# Side-chain variants of a nanobody designed against a DUF3788 protein

The starting design is a nanobody (VHH) modelled against a DUF3788 domain-containing protein from Bacillota, which it meets mainly through its CDR2 and CDR3 loops. All structures and effects on binding are computed, not measured.

Target sequence: MYERMLDKAYQPTFDEFTVYCGNTREMFLNLDRFLTGELRSDKLLRFPYGNKYGWGYKYSIKSKHICDVFAEKDAFTVMIKLDNKRFESIYNDLLQYTREFIDYKYPCGDGGWIHYRVLSKEHMEDIKLILNKKVKPF

Starting nanobody: QWQLVESGGGLVQAGGSLRLSCTASGFNLRRYNVGWYRQTAGNEREWVAFILPRGSATYADSVKGRFTISRDNAKNTVYLQMNSLKPEDTAVYYCAAEGRPPYVDDHWGQGTPVTVSS

Numbering is sequential along each chain and follows no antibody scheme. In CDR2, binder F50, L52, R54, S56 and T58 cover the target helix bearing Y97, E100, F101 and Y104, along with nearby R117, L119 and H123. CDR3 reaches target K52, Y53, Y104, Y106 and H115 and forms salt bridges with R4 and R117. The framework adds contacts with target Y2, E3, K73 and L119.

Each round mutates the parent sequence, the best design up to that point. Mutations always refer to the binder.

## 1. S56→T

Binder S56 in CDR2 rests against target Y97 and hydrogen-bonds to E100 through both backbone and side chain. With S56→T, predicted affinity is lower. The variant has no reliable pose, but since threonine keeps the hydroxyl, its extra methyl group may be what fits poorly.

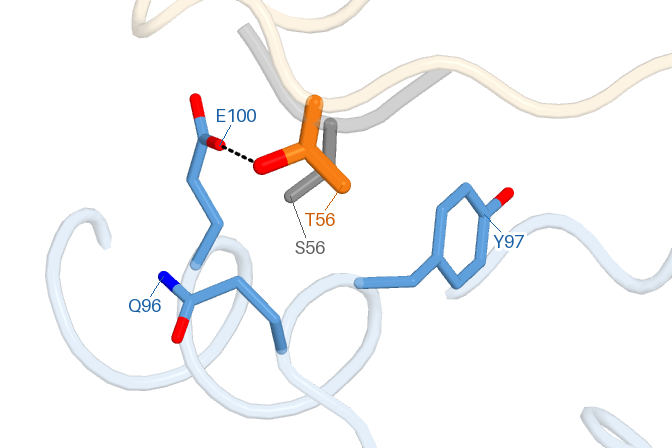
S56→T near target Q96, Y97 and E100, with the old side chain in gray, the new one in orange and target residues in blue. The close-ups each come from a single predicted structure, whose polar contacts are dashed; a bond that most other predictions lack is treated as absent in the text.

## 2. S56→Q

S56→Q puts a longer polar group in the same place beside target Y97 and E100. Predicted affinity is much lower, and the binding geometry is uncertain. Taken with the threonine result, this suggests little room for anything larger than serine.

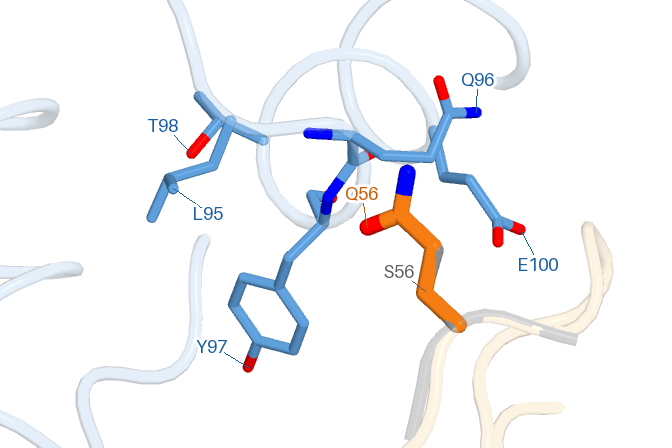
S56→Q, overlaid on the parent's pose, with target L95, Q96, Y97, T98 and E100.

## 3. R100→V

In CDR3, binder R100 lies against target Y104, and R100→V makes it short, branched and uncharged. The variant has lower predicted affinity. Its contacts cannot be assigned with confidence, although valine plausibly lacks the reach to cover the tyrosine ring.

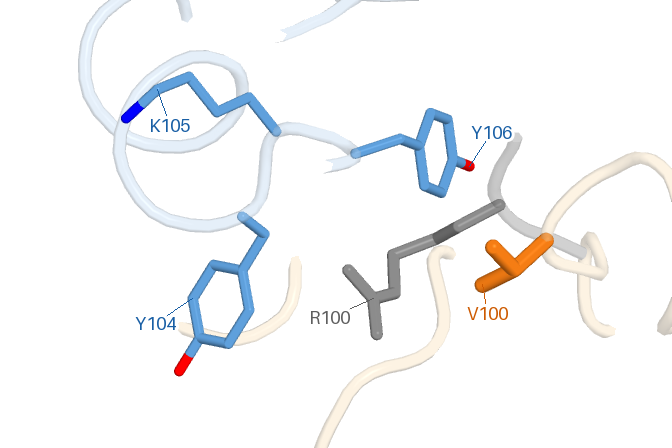
R100→V with target Y104, K105 and Y106.

## 4. R54→K and S56→T

Binder R54 touches target E100, D103 and Y104, with a backbone hydrogen bond to E100 and a salt bridge to D103. R54→K is combined with S56→T, which alters the serine bonded twice to target E100. Together they give lower predicted affinity.

Binder K54 keeps the salt bridge and backbone bond but loses packing against target D103, while binder T56 loses its backbone bond to target E100. Elsewhere, binder T58 leaves target H123 and binder D106 meets target M1. A loosened CDR2 is a likely cause, but S56→T is unfavorable alone, so lysine's share is unknown.

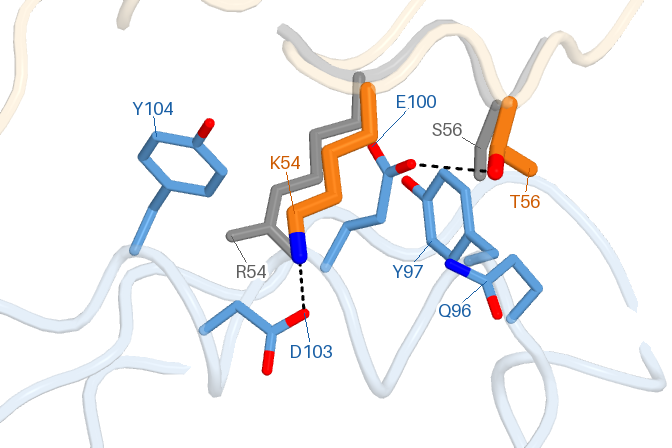
R54→K and S56→T with target Q96, Y97, E100, D103 and Y104.

## 5. G55→E

G55→E adds an acidic side chain to a CDR2 glycine that only grazes target E100. Predicted affinity falls sharply, and no dependable pose emerges. The two glutamates may repel each other, or the loop may need a backbone conformation that glycine adopts most easily.

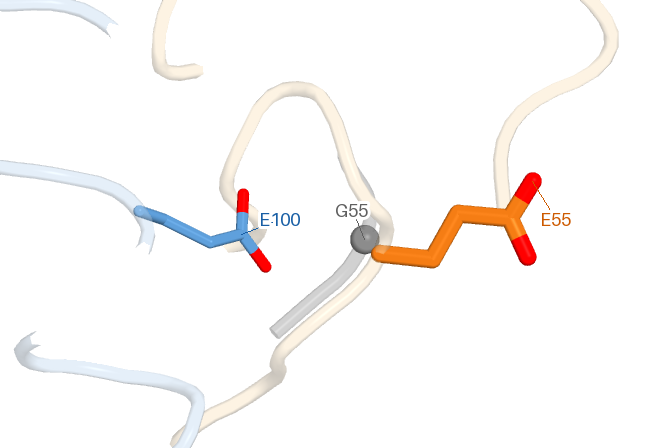
G55→E with target E100.

## 6. P53→Y

Binder P53 makes marginal contact with target E100 and Y104. When P53→Y introduces an aromatic ring, predicted affinity is lower. The variant cannot be placed confidently. Proline may matter here mostly for shaping CDR2, since it touches so little.

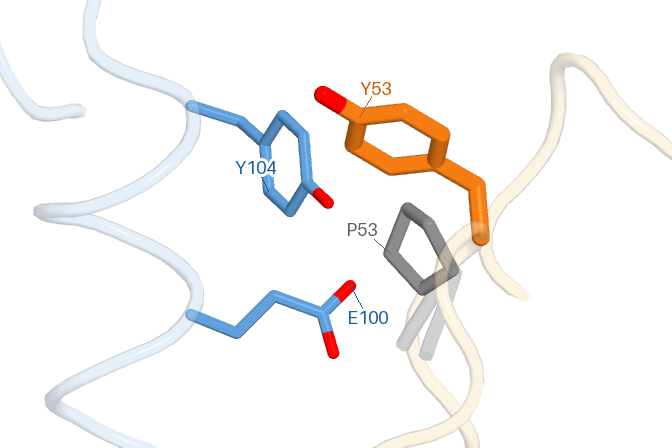
P53→Y with target E100 and Y104.

## 7. R31→L and R54→Y

R31→L changes a CDR1 residue at the fringe of target Y104, and R54→Y replaces the arginine that engages target E100, D103 and Y104. For the pair, predicted affinity is far lower and the pose is unresolved. Losing a positive charge beside the acidic helix is a reasonable explanation, though neither mutation is tested alone.

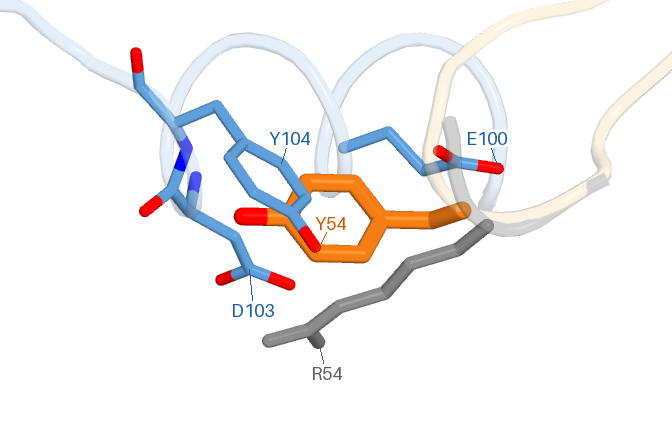
R54→Y, overlaid on the parent's pose, with target E100, D103 and Y104.

## 8. L52→D and D106→W

Binder L52 nestles among target Y97, E100 and F101, while binder D106 in CDR3 forms a salt bridge with target R4. Combining L52→D with D106→W lowers predicted affinity greatly and leaves no trustworthy pose. Aspartate probably suits an aromatic patch beside a glutamate poorly, but tryptophan's bulk could also contribute.

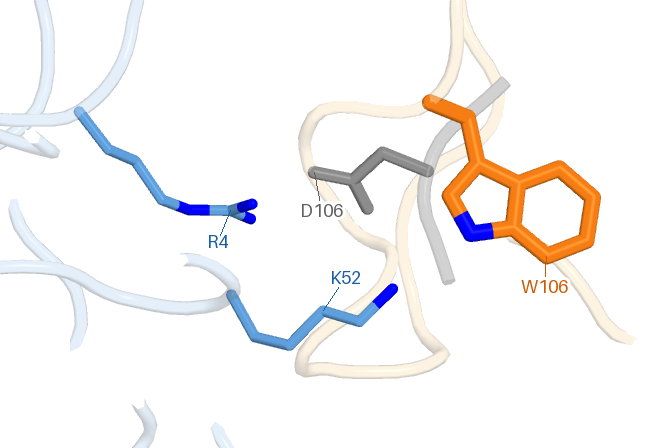
D106→W, overlaid on the parent's pose, with target R4 and K52.

## 9. D106→S

D106→S exchanges the aspartate paired with target R4 for a small, neutral residue. Predicted affinity is higher, and this variant becomes the parent sequence.

The salt bridge gives way to contacts at the target's N-terminus. Binder S106 and A96 both touch target M1, binder Y37 hydrogen-bonds to the M1 backbone, and binder E98 bonds to target Y2. E98 also no longer lies close to the like-charged target E72, while binder E44 loses its packing against target K73. Serine may let the N-terminus settle against the nanobody, outweighing the lost ion pair.

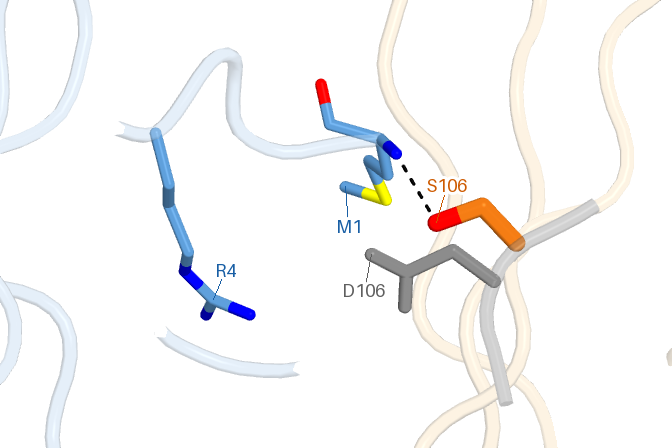
D106→S with target M1 and R4.

## 10. T58→N

Binder T58 in CDR2 sits against target L119 and H123. T58→N gives lower predicted affinity than the parent sequence. Asparagine still touches L119 but trades packing against H123 for a hydrogen bond, and binder E98 loses its bond to target Y2. The new polar contact apparently does not repay these losses.

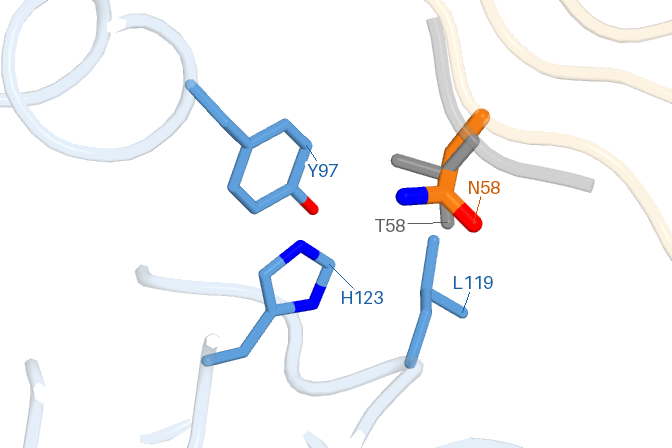
T58→N with target Y97, L119 and H123.

## 11. F50→D

The ring of binder F50 contacts target Y97, R117 and L119, and F50→D replaces it with a short acid. The result is a much lower predicted affinity, with no well-defined pose. Aspartate could in principle pair with target R117, but the site seems to depend on broad nonpolar contact.

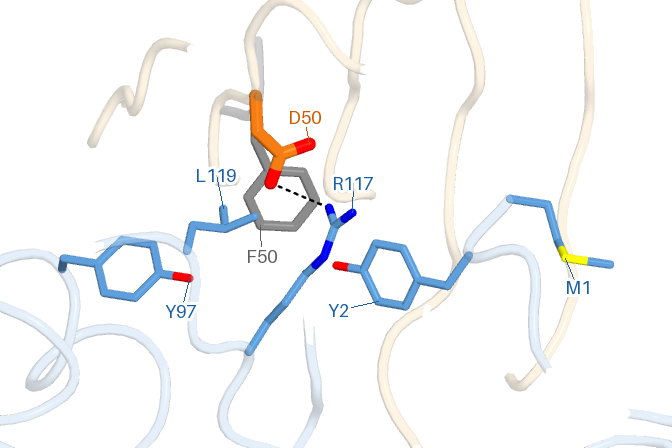
F50→D with target M1, Y2, Y97, R117 and L119.

## 12. G99→E

G99→E alters a CDR3 glycine that has no persistent contact with the target. Predicted affinity rises, and the mutation joins D106→S in the parent sequence.

Binder E99 makes no persistent contact either. Elsewhere, target E122 gains a hydrogen bond from binder T58 and a salt bridge with framework K64, and binder E98 shifts its hydrogen bond to the backbone of target Y2. Local contacts do not explain the gain, which may reflect a less flexible CDR3.

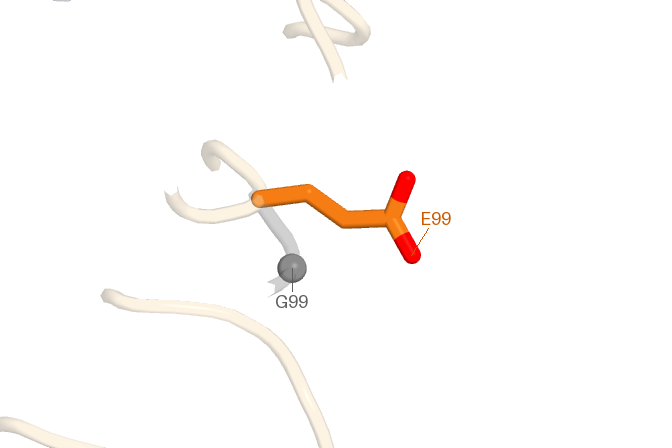
G99→E, with no target residue near enough to be drawn.

## 13. L52→R and S106→Y

L52→R places a long cation among target Y97, E100 and F101, and S106→Y enlarges a serine that lacks stable target contacts in the current parent. Predicted affinity is far lower, and the complex cannot be modelled reliably. As in round 8, charge at binder position 52 comes with bulk at 106, so either or both may be responsible.

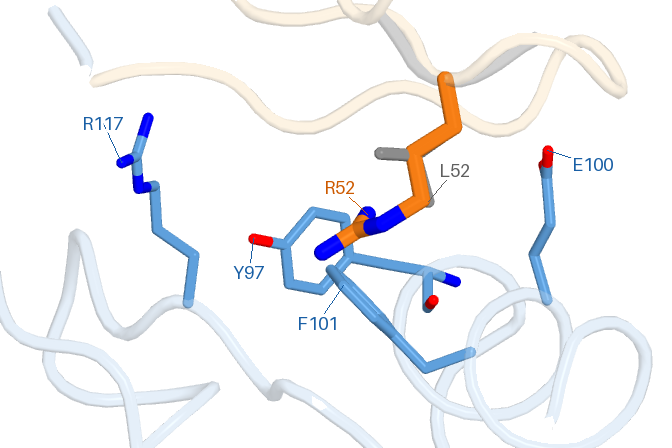
L52→R, overlaid on the parent's pose, with target Y97, E100, F101 and R117.

## 14. P102→S

Binder P102 in CDR3 now leans on target Y53. With P102→S, predicted affinity drops steeply.

Serine still touches target Y53, but binder E98 loses its packing and hydrogen bond with target Y2, and binder T58 loses its bond to target E122. Binder E44 gains a salt bridge with target K73. These distant changes suggest that a small, flexible residue here alters how the nanobody sits.

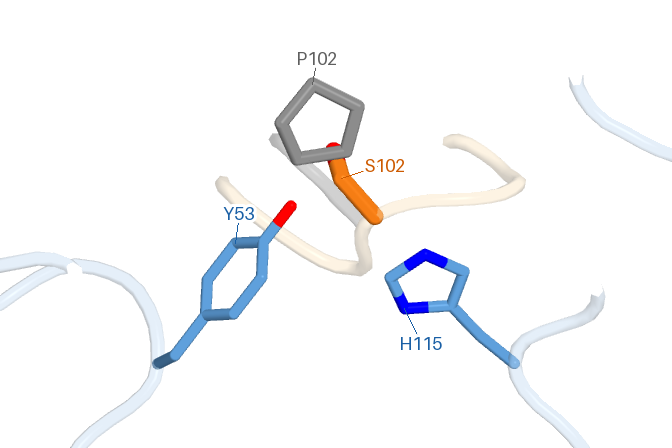
P102→S with target Y53 and H115.

## 15. L52→H

L52→H substitutes a polar ring for the leucine lying against target Y97, E100 and F101. This single mutation makes predicted affinity much lower and leaves the pose uncertain. It isolates position 52 and, in line with the aspartate and arginine variants, suggests a need for a nonpolar side chain of leucine's shape.

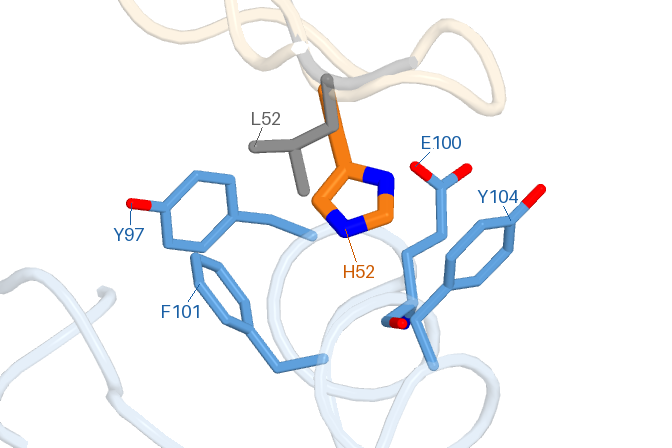
L52→H with target Y97, E100, F101 and Y104.

## 16. E98→Q and P102→Y

Binder E98 touches target M1 and Y2, hydrogen-bonds to the Y2 backbone and forms a salt bridge with R117. E98→Q removes its charge, while P102→Y enlarges the residue facing target Y53. Predicted affinity is higher, and both mutations are kept.

Binder Q98 hydrogen-bonds to target E3 and R117, and binder Y102 stays against target Y53. Binder Y103 gains contact with target R117, while binder A96 loses target M1. Glutamine may suit a site holding both charges, and tyrosine may supply, like proline, a ring surface that serine lacks. The two contributions cannot be separated.

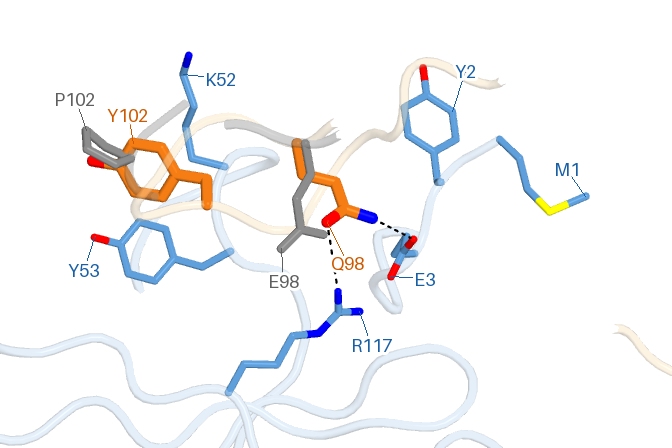
E98→Q and P102→Y with target M1, Y2, E3, K52, Y53 and R117.

## The resulting design

The best design overall carries E98→Q, G99→E, P102→Y and D106→S. Its predicted affinity is much higher than that of the starting design, and its interface is modelled with confidence.

Final nanobody: QWQLVESGGGLVQAGGSLRLSCTASGFNLRRYNVGWYRQTAGNEREWVAFILPRGSATYADSVKGRFTISRDNAKNTVYLQMNSLKPEDTAVYYCAAQERPYYVDSHWGQGTPVTVSS

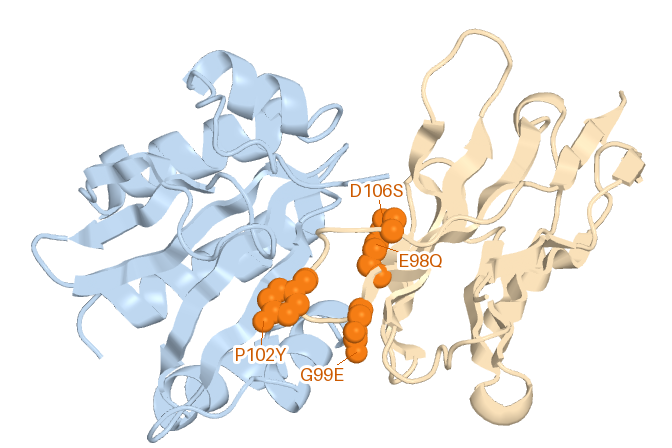
The whole final complex, with the target in pale blue, the binder in pale orange and side chains that differ from the start as orange spheres.

## What the predictions favor

In CDR2, the predictions favor a nonpolar center with polar edges. Binder F50 covers target R117 and L119, the latter shared with framework W47, and binder L52 fits against target Y97 and F101. Beside the acidic target E100, the preferred binder residues are a small serine at 56 and probably arginine at 54, which is only varied in pairs. Binder T58 packs against target H123 and, with framework K64, engages target E122.

In CDR3, the favored design presents neutral polar groups to the target's N-terminus: binder Q98 bonds to target E3 and R117, and the small binder S106 to target M1 and E3. Binder V104 adds a backbone hydrogen bond with target E3. A ring at binder position 102 appears to suit target Y53, while binder Y103 covers target E72, T77 and R117. Arginine is preferred to valine at binder position 100, and glutamate to glycine at 99, apparently for indirect reasons.

The predictions argue against polar or charged replacements at binder positions 50 and 52, larger residues at 56, asparagine at 58 and serine at 102. Bulky aromatics at 106 are suspect, though never tested alone. Binder P53 and G55 are best retained, since the substitutions tried there lower predicted affinity despite how little either residue touches the target.